Q: The target is a Hint domain-containing protein from Caulobacter.

Target sequence: MLANGTQIAISATETKSIEDLRAGDTIWAAGLGRDWKAATVQFSSGTGPDSAFQAVQCILDGGRELICVRRQKLLTTRGLLSTENIWPGDKLIQADGQTVQIVALALGTSTRGEHAVATSTRPTSNPEGHLIVAQGVIVADYMLSVGSWSAHQEAPVS

Starting minibinder: MSIYEIHIEKVADAIKAGEPVPVSPTNPELTVFADKAEYEVKGLILIIEYYLKGKLVGWLIAPVTEEIKKALKKLIKKYQN

A: All structures and binding effects described here are computed predictions, not laboratory measurements.

Q: What is the predicted effect of the binder substitutions N27P and V32A on binding?

A: Negative. The binder's loop loses the hydrogen bond from Asn27 to target Glu65, which proline cannot donate, and the contact between Val32 and target Gly108. Neighbouring Thr26 also loses its hydrogen bond to target Gln57. The starting design remains the parent sequence.

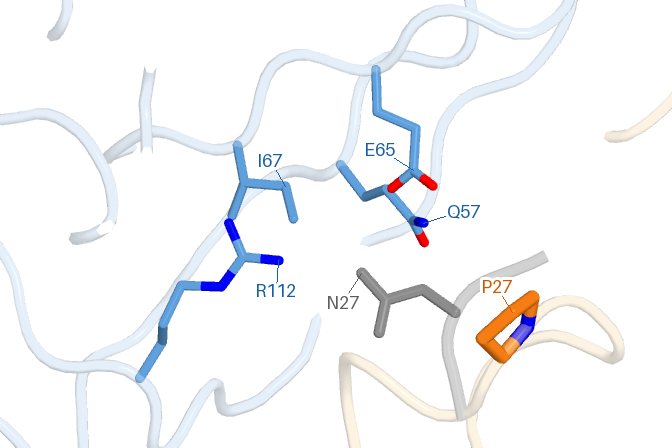
N27P near target Gln57 and Glu65, with the old side chain gray, the new one orange and target residues blue. In every panel, a dashed line is a polar contact in that particular model; the text goes by what most predictions agree on, which may be fewer bonds.

Q: Is the V23T and W59M variant predicted to bind more strongly?

A: Yes, it appears to. In the loop, Thr23 is about valine's size but adds a hydroxyl, and it trades contact with target Gly108 for packing and a hydrogen bond to the backbone of Leu107. On the binder's third strand, Met59 covers less surface than tryptophan but keeps the backbone pairing with target Leu107. Both substitutions enter the parent sequence.

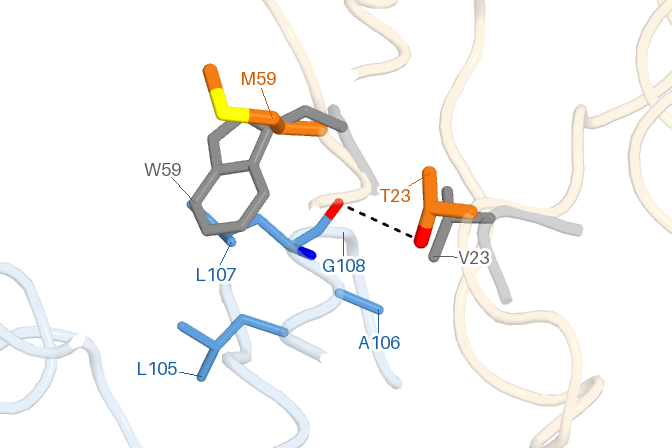
V23T and W59M beside target Leu105 to Gly108.

Q: How would you characterise L30M with L60V?

A: Very unfavourable: predicted binding suffers greatly. Binder Met30 shifts from target Ala106 to Ala55, Leu107 and Gly108, while the shorter Val60 only grazes that alanine. Binder Thr23 also loses its hydrogen bond. Uncovering target Ala106 may be part of the cost.

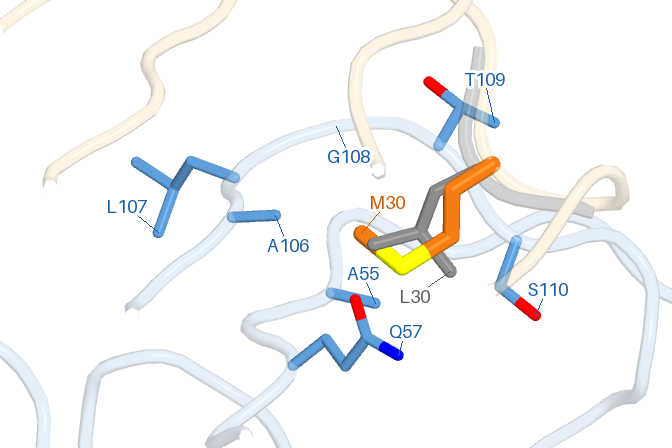
L30M among target Ala55, Ala106, Leu107 and Gly108.

Q: Briefly, how do M59F and L60Q change binding?

A: They are predicted to erode it severely. Binder Phe59 spreads over target Leu105 to Leu107, and Gln60 still meets target Ala106, but the binder's loop loses its contacts with target Ile59 and Glu65. A polar amide may suit the alanine's methyl group poorly.

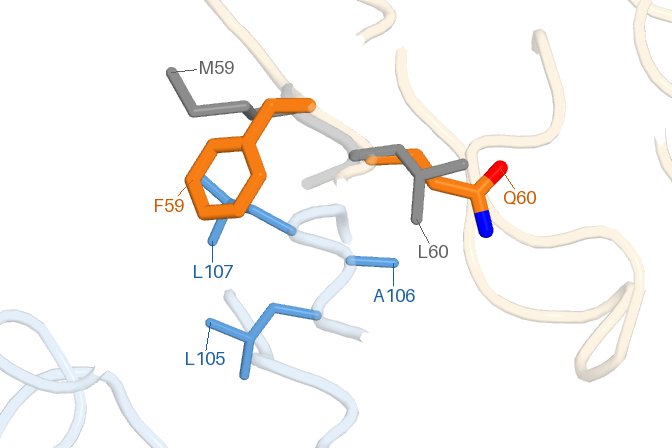
M59F and L60Q against target Leu105, Ala106 and Leu107.

Q: What is the expected effect of S24M with E29D?

A: Strongly negative. Binder Met24 gains broad packing, but both it and Thr26 are left without hydrogen bonds to target Gln57. The shorter Asp29 keeps the salt bridge to target Arg112. Extra packing seems a poor replacement for the loop's polar contacts, though either substitution could be responsible.

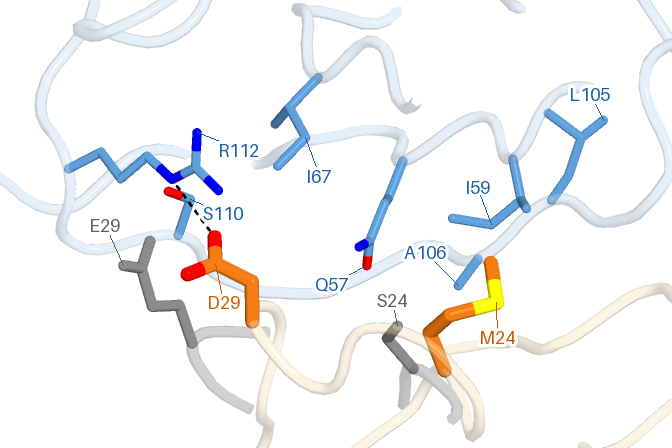
S24M and E29D with target Gln57, Ile59, Ile67 and Arg112.

Q: Is the L60I and I61E variant predicted to bind more tightly?

A: No, it appears far weaker. Binder Ile60 still rests on target Ala106. Next along the strand, Glu61 keeps its backbone bond to target Leu105 but loses contact with Trp87. A carboxylate is probably ill suited to this nonpolar patch.

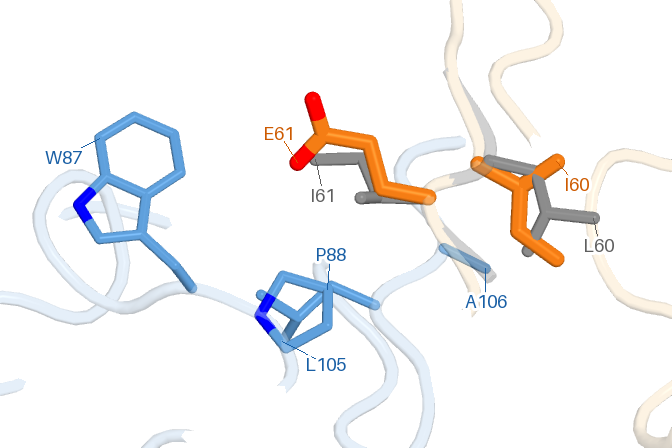
L60I and I61E beside target Trp87, Pro88, Leu105 and Ala106.

Q: Characterise the effect of P25M with T31H.

A: Unfavourable: modelled binding suffers. Binder His31 keeps the backbone pairing with target Thr109 and adds contacts there, but Met25 gives up proline's packing against target Ile59, and binder Val32 leaves target Gly108. Removing proline may also loosen the loop.

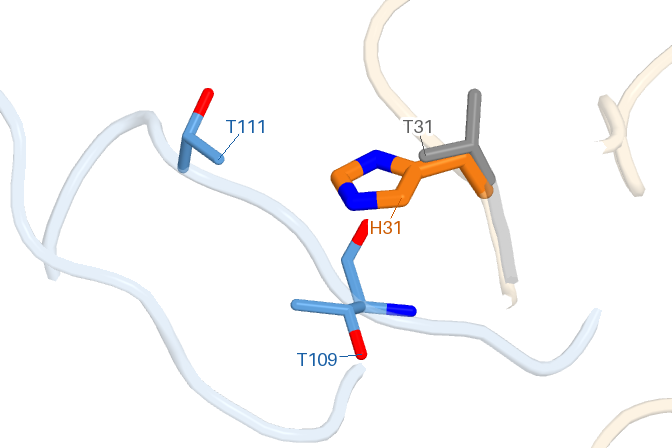
T31H next to target Thr109 and Thr111.

Q: What do N27D and L30A do to binding?

A: They sharply erode predicted binding, and the binder cannot be placed reliably. In the parent sequence, Asn27 hydrogen-bonds to target Glu65 and Leu30 covers target Ala106. Aspartate might repel the glutamate, and alanine might leave a gap.

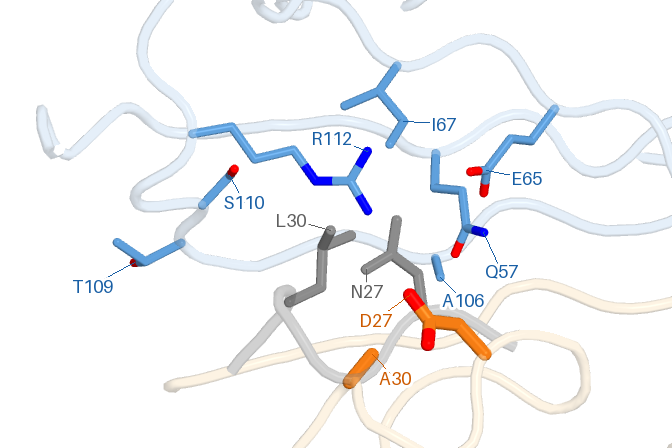
N27D and L30A with target Gln57, Glu65 and Ala106.

Q: What is the predicted effect of S24I with L30N?

A: Strongly negative. Again no dependable binding arrangement emerges, so the explanation is tentative. Isoleucine lacks the hydroxyl that binder Ser24 offers target Gln57, and asparagine puts a polar group where leucine meets target Ala106.

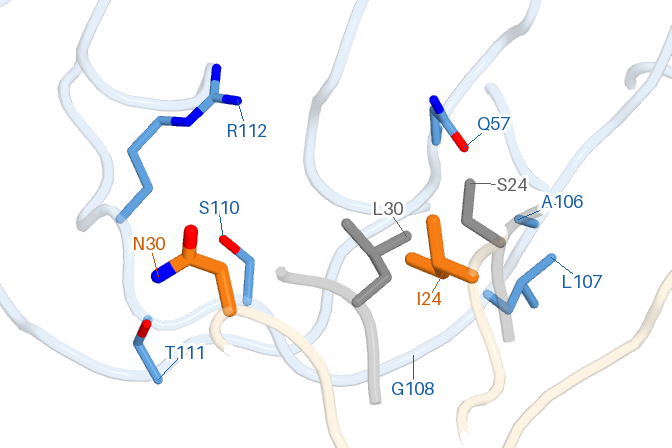
S24I and L30N, overlaid on the parent sequence's pose, near target Gln57 and Ala106.

Q: Is the M59W and P63A variant expected to bind more strongly?

A: Yes, it appears stronger. The restored binder Trp59 lies across target Val56 and Leu105 to Leu107. Ala63 has the backbone NH that proline lacks, and forms a backbone hydrogen bond with target Val103 where proline only packs. Binder Ala62 also gains contact with target Ala104. Longer strand pairing and broader packing may both help, and both substitutions join the parent sequence.

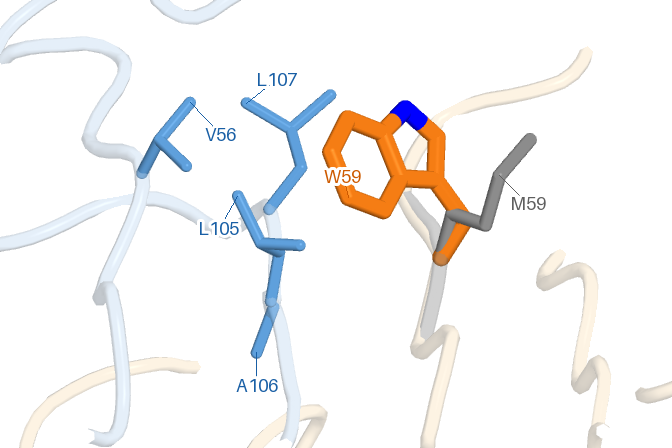
M59W against target Val56 and Leu105 to Leu107.

Q: How would you describe the effect of T23H with I61W?

A: Very unfavourable: predicted binding falls steeply. Binder His23 hydrogen-bonds to the backbone of target Gly108 instead of Leu107, while Trp61 keeps isoleucine's partners. Binder Leu30 loses target Ala106, and binder Trp59 loses target Val56, so the larger rings may disturb the surrounding fit.

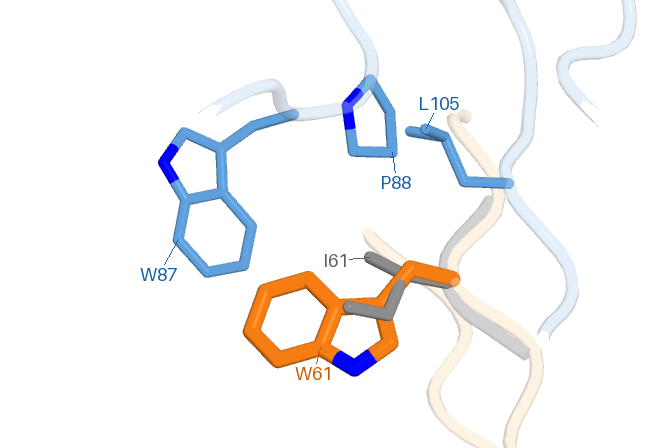
I61W beside target Trp87, Pro88 and Leu105.

Q: How do Y4K and E29D change binding?

A: They greatly weaken it in the prediction, which leaves the binder's placement uncertain. In the parent sequence, Tyr4 on the first helix only brushes target Ala104, and Glu29 pairs with target Arg112. Both variants containing E29D fare badly, but neither isolates it.

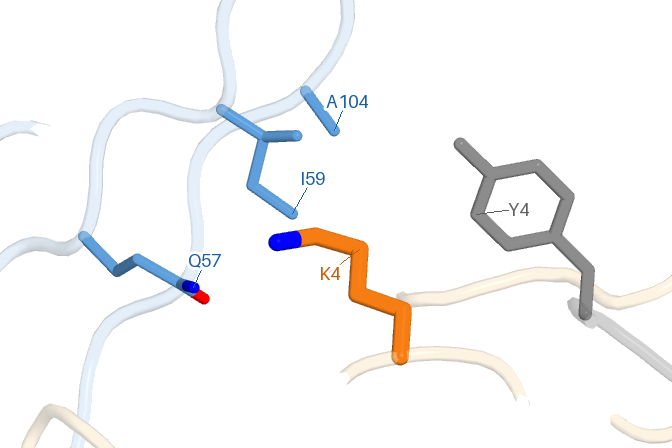
Y4K, overlaid on the parent sequence's pose, near target Gln57, Ile59 and Ala104.

Q: What is the modelled effect of T31I with W59E?

A: Neutral. Binder Ile31 and Glu59 keep their backbone bonds to target Thr109 and Leu107, respectively, although tryptophan's packing disappears. This suggests that the backbone matters more than the side chain at these positions. The parent sequence stays as it is.

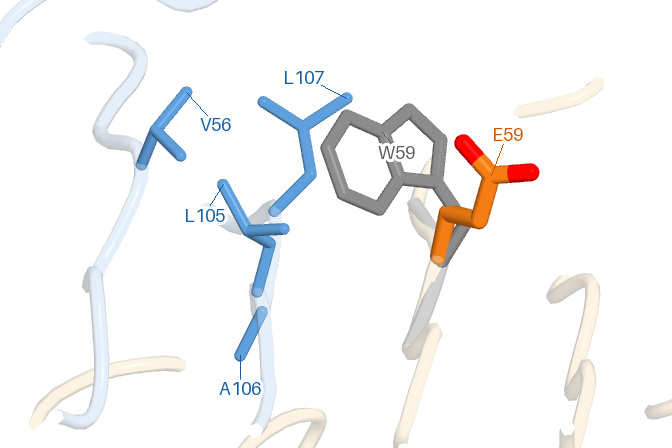
W59E beside target Val56 and Leu105 to Leu107.

Q: Is the I45V and L60R variant predicted to bind more strongly?

A: No, it appears weaker. On the binder's second strand, Val45 skims target Trp87 instead of Pro88. Binder Arg60 still meets target Ala106, but the loop loses its hold on target Ile59 and Glu65. A long, charged side chain may be awkward to accommodate here.

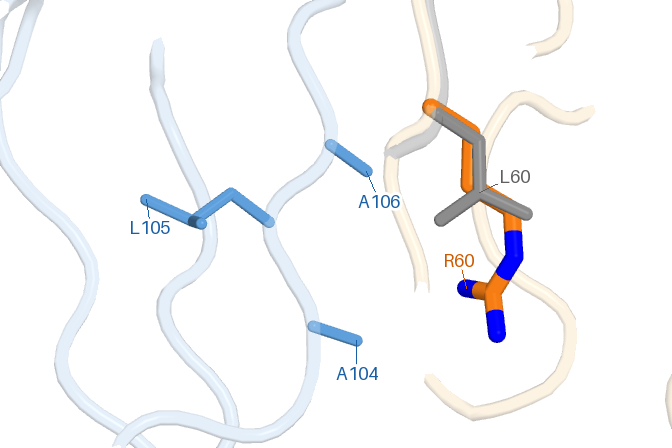
L60R near target Ala104, Leu105 and Ala106.

Q: Characterise the effect of I45A with L60F.

A: Neutral: predicted binding is about the same. Binder Ala45 gives up only a marginal contact with target Pro88. Phe60 stays nonpolar and reaches target Ala104 as well as Ala106, while the binder's loop gains some contacts and loses others. Neither substitution is kept.

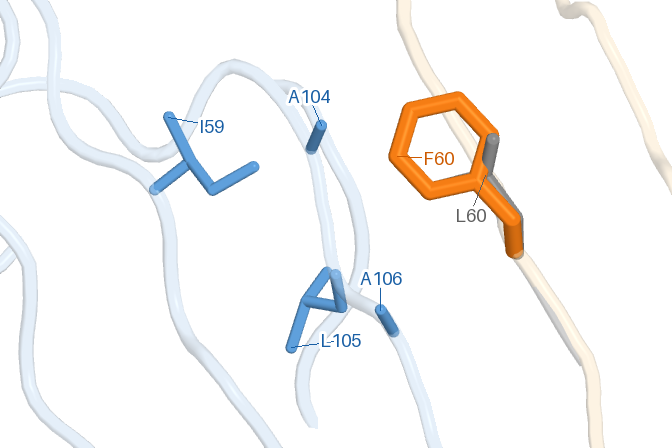
L60F with target Ile59, Ala104 and Ala106.

Q: How do I45Y and A63I change binding?

A: They leave predicted binding roughly as is. Binder Tyr45 hydrogen-bonds to the backbone of target Pro88, both new side chains lean on that proline, and Ile63 keeps the backbone bond to target Val103. The contacts do not explain the lack of a gain, and the parent sequence is unchanged.

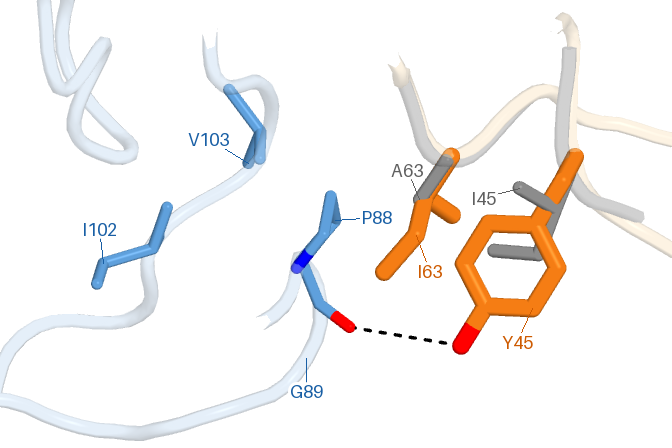
I45Y and A63I near target Pro88 and Val103.

Q: Which design is best overall?

A: The one carrying V23T and P63A, with Trp59 restored. It is predicted to bind far better than the start, with a confidently modelled interface.

Its sequence is: MSIYEIHIEKVADAIKAGEPVPTSPTNPELTVFADKAEYEVKGLILIIEYYLKGKLVGWLIAAVTEEIKKALKKLIKKYQN

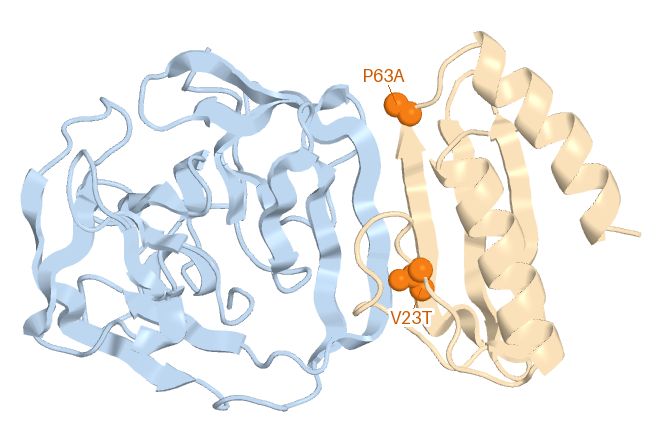
The final complex, with the target pale blue, the binder pale orange and side chains that differ from the start as orange spheres.

Q: What does this target want from a binder?

A: The predictions favour backbone pairing from binder positions 59, 61 and 63 to target Leu107, Leu105 and Val103, and from position 31 to target Thr109. Side chains can vary at 31, 59 and 63, though proline at 63 appears to cut the pairing short. Nonpolar residues suit the packing sites: binder Leu30 and leucine or phenylalanine at 60 over target Ala106, and binder Ile61 against target Trp87 and Pro88.

In the binder's loop, they favour Thr23 bonding to the backbone of target Leu107, Ser24 and Thr26 to target Gln57, and Asn27 to target Glu65, with Pro25 on target Ile59 and Glu29 opposite target Arg112.

Because the substitutions come in pairs, these preferences are inferences. The predictions argue against bulk at 23 or 24, replacing Asn27 or Leu30, polar or beta-branched residues at 60, and a charge or large ring at 61.